User: I have a tail assembly chaperone protein, possibly just one domain of it, and a nanobody designed against it.

Target: MLKTIKIDGKAVDFKITASFPIRFENQFNYDILQALLPTVAEVFEGVQNATTKEDEVTAVLNNLMSLKLTDIQKLVWVFAQTADKDIPEIVDWYDSFEEFPMFDVLKELVPCVISSLITKKKLQTITKKKES

Starting nanobody: QVQLVESGGGLVQPGGSLRLSCAASGFGDGVYIMGWYRQAPGKQRELVARFLGEILTKYADSVKGRFTISGDNAKNTVYLQMNSLKPEDTAVYYCNARRLLASPDDEDWDYWGQGTQVTVSS

In silico complex, binder last:
Amino acid sequence: MLKTIKIDGKAVDFKITASFPIRFENQFNYDILQALLPTVAEVFEGVQNATTKEDEVTAVLNNLMSLKLTDIQKLVWVFAQTADKDIPEIVDWYDSFEEFPMFDVLKELVPCVISSLITKKKLQTITKKKES
Amino acid sequence: QVQLVESGGGLVQPGGSLRLSCAASGFGDGVYIMGWYRQAPGKQRELVARFLGEILTKYADSVKGRFTISGDNAKNTVYLQMNSLKPEDTAVYYCNARRLLASPDDEDWDYWGQGTQVTVSS
Repeated sequence: MLKTIKIDGKAVDFKITASFPIRFENQFNYDILQALLPTVAEVFEGVQNATTKEDEVTAVLNNLMSLKLTDIQKLVWVFAQTADKDIPEIVDWYDSFEEFPMFDVLKELVPCVISSLITKKKLQTITKKKES
Repeated sequence: QVQLVESGGGLVQPGGSLRLSCAASGFGDGVYIMGWYRQAPGKQRELVARFLGEILTKYADSVKGRFTISGDNAKNTVYLQMNSLKPEDTAVYYCNARRLLASPDDEDWDYWGQGTQVTVSS
């Protein structure tokens, strides 16, 4: 999935692929899914009681804050690097923005991340009688 | 435009089984949490089951172990398998789709089917 978000008046591209956990591990040397999957489960539970769109946004963001901020920053950078391999290293990349609106960025990217985790391949794996 | 069409309701004896289907269309690139709700006469609509991506599921305590929600992405269809049905399961069953993080300007956050009647009676 490709997503373009306006940050500091610039169009910034983000690409989310099924390989994002591998790309994260290659770059940062740990498995983000251990933290991310429970957070997705908490988001699922948290949003079911929402009665307004605003309540849903609050529930999503509250559950995302159970992750370390640096894990969120790394993941967002991985999506940006996947879209454009020539962006600077993570610290220099974030420092290239006067203001980085992480809240607005996450609102755009969270559905894409969840979609990546719940792809057709999981259904195909089930129909192949569970490959281990 | 998201559209949801339920089918599979009917009259069944206690202990019987039914399988509800919800044919969905119009999702586009949105991510949707799918669910089944029910409303008995004189009662508020209540959650029966929800799922996200066929991996994350939630069931009402009153149906846990008897009902199973599932999906078929190739057919854009969500199912509710209802086993060991009881008279208290009698209700109109509604399919629901909720778009995750819908825009504040979007009028269509929740989508509902027209409902299908399930009657459990001897």

How does the design sit?

Model: Every structure and binding effect here is predicted, not measured. Numbering runs sequentially along each chain, without an antibody scheme.

The nanobody lies against a largely helical surface. In CDR1, V31 touches target P111 and S115, and I33 touches target F44. In CDR2, L52, I55 and L56 cover a hydrophobic patch of target A41, F44, I114 and I118, while R50 and K58 reach target Q48 and E45. In CDR3, L101 sits among target V57, V60, K107, V110 and P111, and W109 lies along target residues 50 to 53. Each variant is compared with the parent sequence, the best design so far.

User: What do T57M and K58Q do?

Model: Predicted binding is reduced. In CDR2, T57 only grazes target F44, while K58 forms a salt bridge with target E45. Glutamine lacks the charge for that, but the variant has no reliable pose, and neither mutation can be singled out.

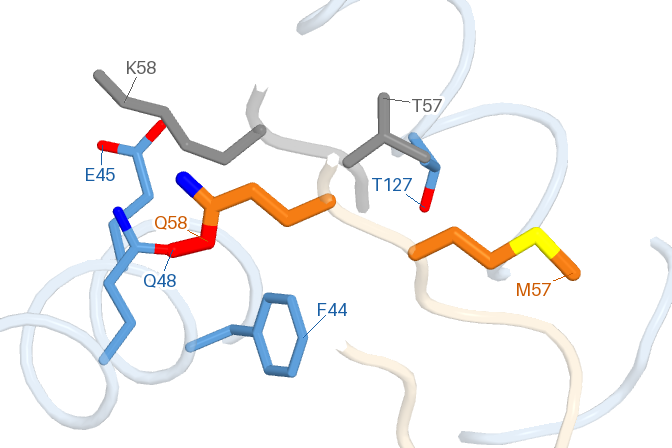
K58Q and T57M near target F44, E45 and Q48, with old side chains gray, new ones orange and target residues blue. In every panel, a dashed line is a polar contact in that particular model; some don't hold up in repeat predictions, and the text doesn't count them.

User: And V31W with F51W?

Model: Predicted affinity falls sharply. V31 rests on target P111 and S115, and F51 in CDR2 hardly reaches target F44. Two bulkier side chains may be hard to accommodate, though the model cannot place this variant with confidence.

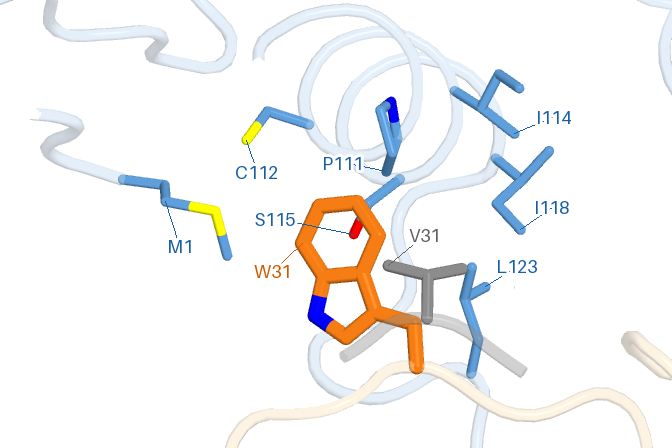
V31W with target P111, I114, S115 and I118.

User: What about R99N?

Model: It is predicted to be very harmful. R99 in CDR3 only brushes target E56, so its contacts don't explain why the pose becomes uncertain. It might support the loop's shape or supply a useful charge.

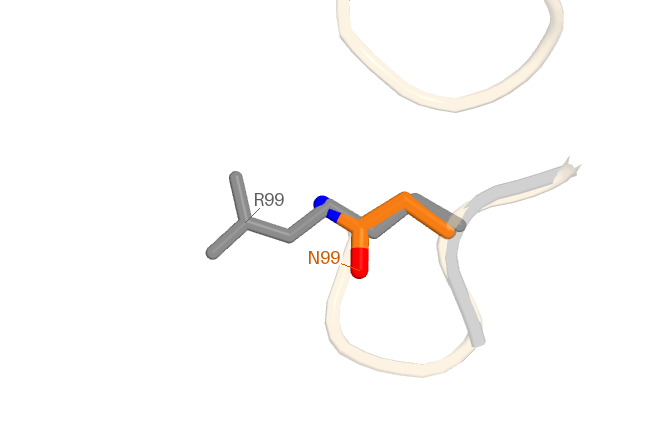
R99N laid onto the parent's pose, with no target residue near enough to draw.

User: How does T57P fare?

Model: Predicted binding is essentially unchanged. Proline makes no steady contact where threonine made almost none. Nearby contacts shift, with I33 moving from target F44 to V47 and Q48, for no net gain. The parent sequence stays.

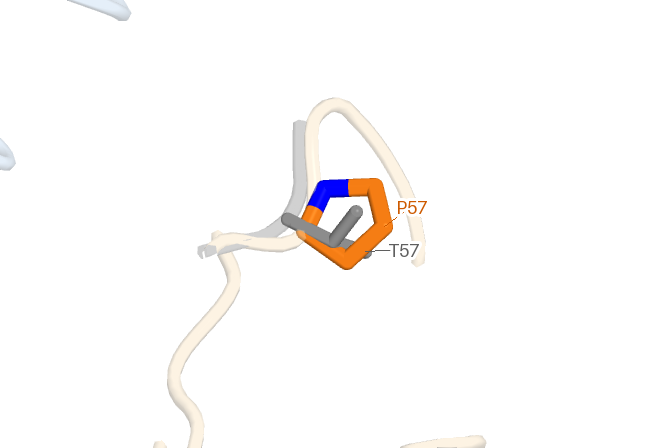
T57P with the old binder laid onto the new pose and no target residue near enough to draw.

User: What happens with I55Y and R98I?

Model: The variant is far inferior by the score. I55 touches target I118, and R98 in CDR3 hydrogen-bonds to the backbone of target A50. An isoleucine side chain cannot make that bond, a plausible cost, but no dependable pose emerges and tyrosine may contribute too.

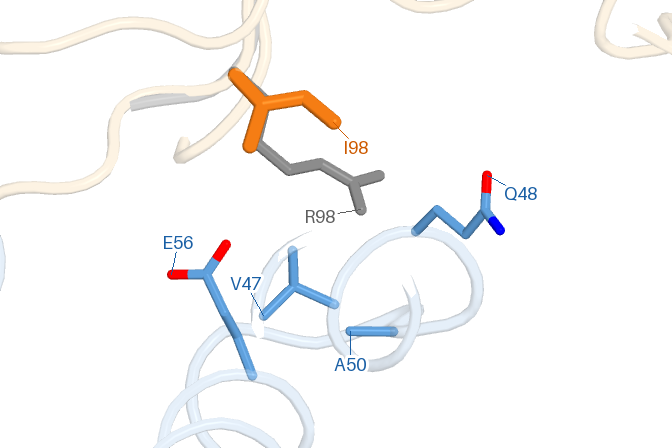
R98I laid onto the parent's pose, near target V47, Q48, A50 and E56.

User: And K58T with W109N?

Model: Predicted binding is greatly reduced, and the pose is uncertain. Threonine cannot keep the salt bridge to target E45. Asparagine is much smaller than W109, which spans target A50 to K53 and hydrogen-bonds to E56. Either loss could matter.

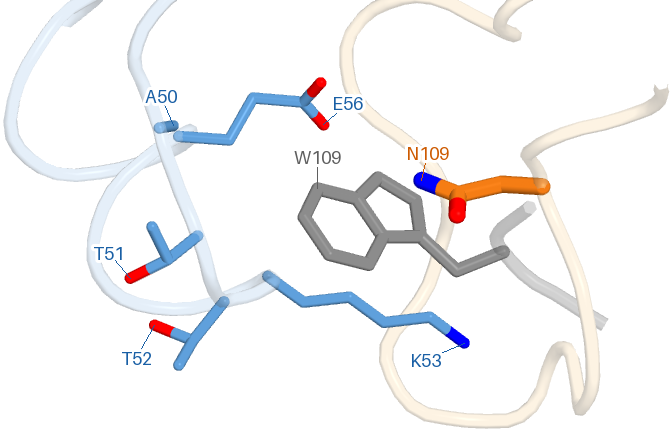
W109N with target A50, T51, T52, K53 and E56.

User: What about L56Y with W109F?

Model: Predicted affinity falls, again without a trustworthy pose. Tyrosine brings a hydroxyl to where L56 meets nonpolar target A41 and F44. Phenylalanine keeps position 109 aromatic but lacks the ring NH that can bond to target E56. Their effects can't be separated.

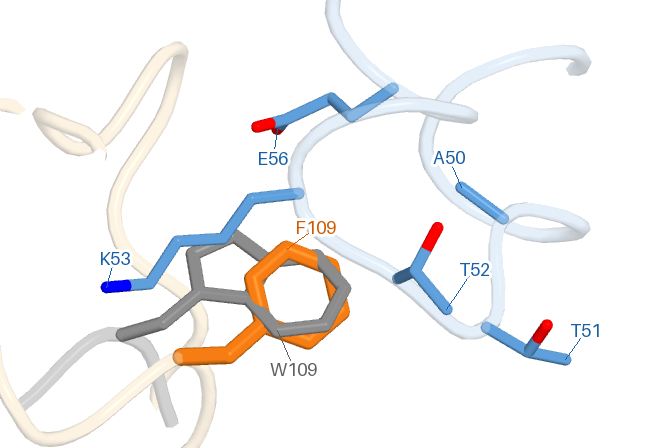
W109F with target A50, T51, T52, K53 and E56.

User: And L56F with L101N?

Model: The pair is predicted to be very harmful. Phenylalanine enlarges the side chain facing target A41 and F44, while asparagine puts a polar amide where L101 meets target V57, V60, V110 and P111. Burying an amide there could be costly, but with no settled pose this remains an inference.

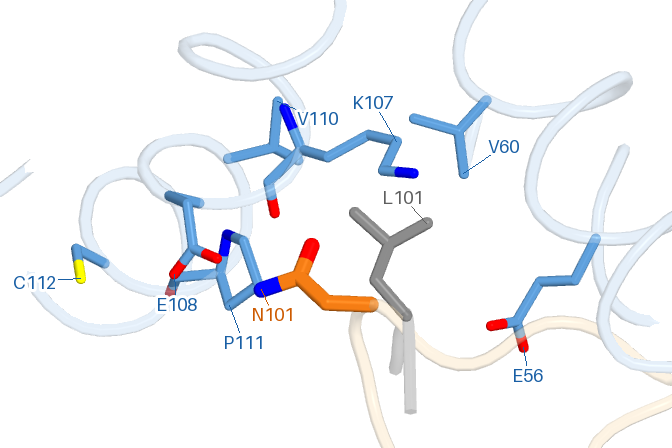
L101N laid onto the parent's pose, near target E56, V60, K107, V110 and P111.

User: What do G53S and S103P do?

Model: Predicted binding is improved. In CDR2, serine rests against target I118, which glycine scarcely reached. In CDR3, proline keeps the backbone hydrogen bond to target K53 and may stiffen the loop. Either could be responsible, and both join the parent sequence.

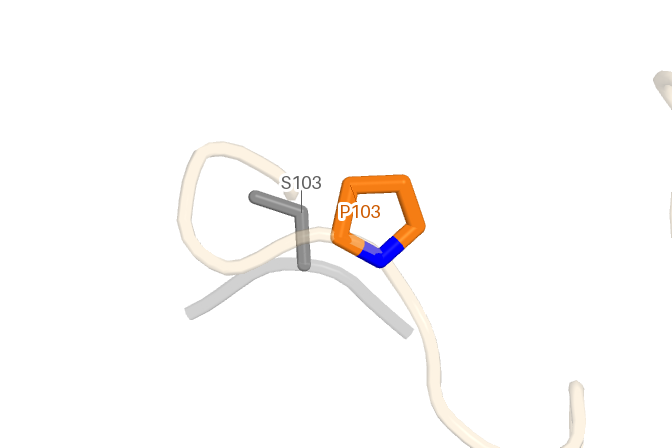
S103P, with no target residue near enough to draw.

User: How about D106E?

Model: It is predicted to be harmless, but no help. In the current parent, D106 in CDR3 has no steady contact. E106 and nearby P104 gain backbone hydrogen bonds to target K53, perhaps too exposed to add much. The mutation is not kept.

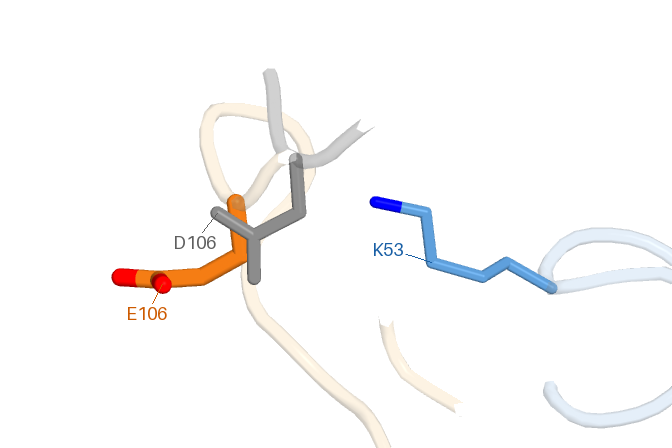
D106E with target K53.

User: And R50G with L101A?

Model: Predicted affinity drops steeply. R50 lies against target F44 and Q48 and bonds to the Q48 backbone, whereas glycine barely reaches either. Alanine at 101 keeps the backbone bond to target E56 and the contact with P111, but loses V57, V60 and V110. Both truncations remove packing, so both may contribute.

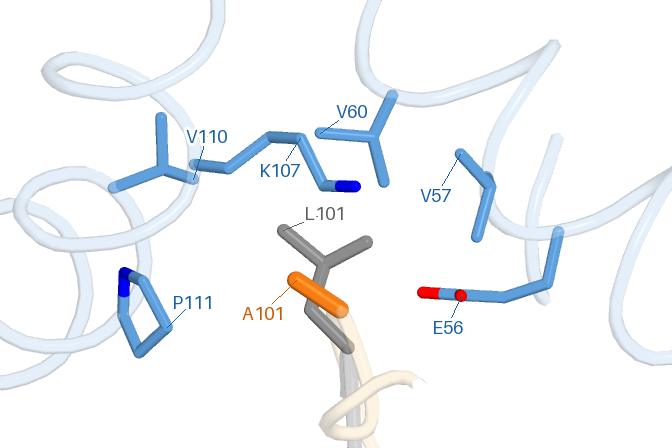
L101A with target E56, V57, V60, K107, V110 and P111.

User: What about V31L and L52W?

Model: By the score, this variant is far inferior. V31 meets target P111 and S115, and L52 meets target F44 and I118. Both replacements are hydrophobic but larger, so crowding is possible, though there is no reliable pose to confirm it.

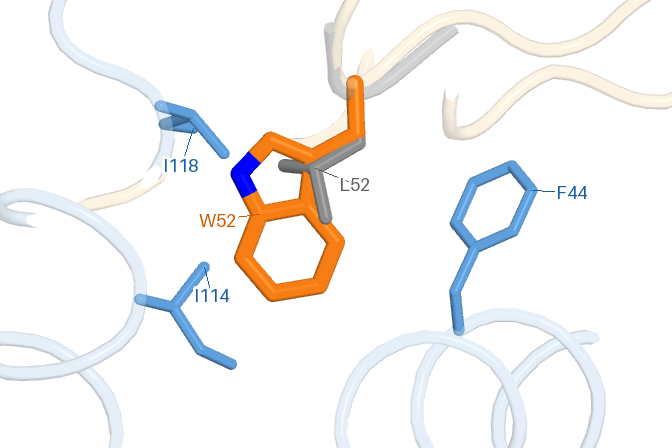
L52W laid onto the parent's pose, near target F44, I114 and I118.

User: What does L56F do alone?

Model: Predicted affinity rises. Leucine touches target A41 and F44; phenylalanine keeps both and adds V40 and I118, apparently filling the hydrophobic patch better. R50 also gains a bond to the target F44 backbone. This suggests L101N drove the earlier pair's loss, although the parent has since changed. L56F is carried forward.

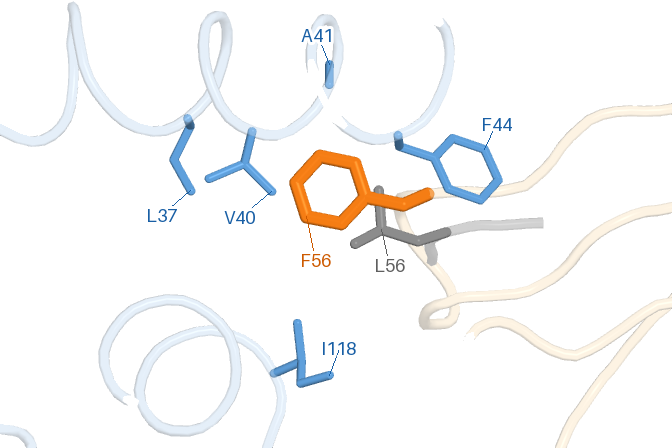
L56F with target L37, V40, A41, F44 and I118.

User: And V31Q with E107W?

Model: Predicted binding is much reduced, with no convincing pose. Glutamine puts a longer, polar group by target P111 and S115. E107 in CDR3 bonds through its backbone to target K53, and tryptophan could disturb that loop. All the replacements for V31 fare badly, but each comes with a second mutation.

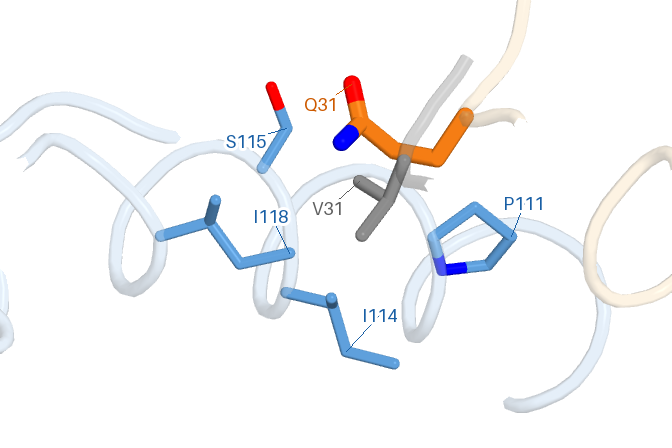
V31Q with target P111, I114, S115 and I118.

User: How do R50H and F51W fare?

Model: Together they are predicted to be very harmful. Histidine still touches target F44 and Q48 and hydrogen-bonds to Q48, but loses arginine's bond to the F44 backbone. W51 makes no steady contact, and neighbouring L52 loses target I114. The larger ring may distort CDR2, though neither mutation is tested alone.

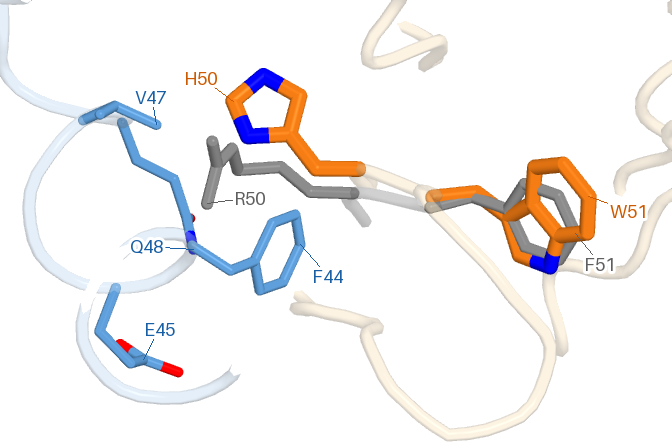
R50H and F51W near target F44, E45, V47 and Q48.

User: What about I55L with K58S?

Model: This variant is superior by the score and becomes the parent sequence. Position 55 has no steady contact before or after. Serine at 58 keeps target F44 but gives up Q48 and the salt bridge to E45. Meanwhile, framework L47 gains contact with target Q48, and framework N73 bonds to the target I118 backbone. A small repositioning may explain the gain, which belongs to the pair. The salt bridge appears dispensable here, so its loss need not explain the earlier K58 variants.

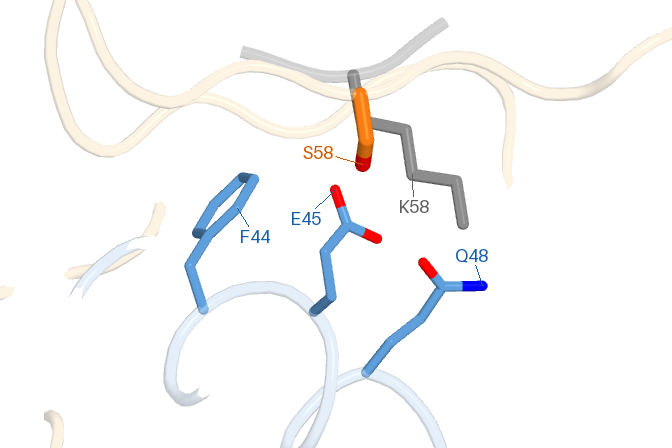
K58S with target F44, E45 and Q48.

User: Which design is best overall?

Model: The one carrying G53S, I55L, L56F, K58S and S103P. It is far superior to the start by the score, and its interface is confidently predicted.

Final nanobody: QVQLVESGGGLVQPGGSLRLSCAASGFGDGVYIMGWYRQAPGKQRELVARFLSELFTSYADSVKGRFTISGDNAKNTVYLQMNSLKPEDTAVYYCNARRLLAPPDDEDWDYWGQGTQVTVSS

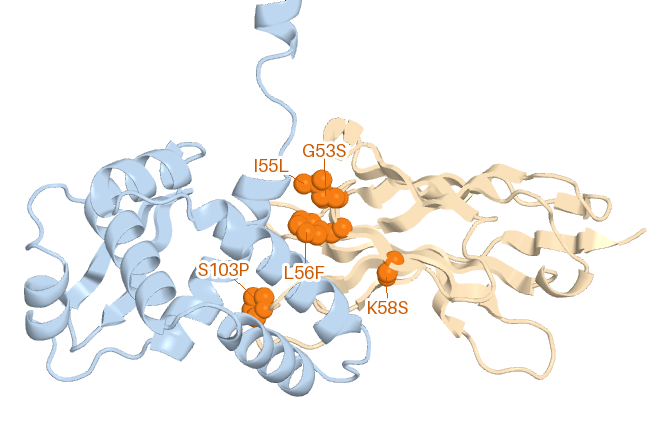
The final complex, with the target pale blue, the binder pale orange and side chains that differ from the start as orange spheres.

User: What does this target want from a binder?

Model: The predictions favor hydrophobic cover on two patches. Target V40, A41, F44, I114 and I118 take leucine at binder position 52 and phenylalanine at 56, the only mutation that helps on its own. Target V57, V60, V110 and P111 suit a full-sized nonpolar side chain such as L101.

Around these, they favor keeping V31 against target P111, W109 along target T51 to K53, and R50 and R98 for bonds to the target backbone. That evidence comes from paired mutations, whereas replacing R99 with asparagine is costly alone, despite its slight contact. Serines at 53 and 58 and proline at 103 fit well.

The predictions argue against extra bulk at 31, 51 and 52, a small or polar residue at 101, and smaller side chains at 50 and 109. They also give little reason to chase the salt bridge to target E45 or more hydrogen bonds to target K53.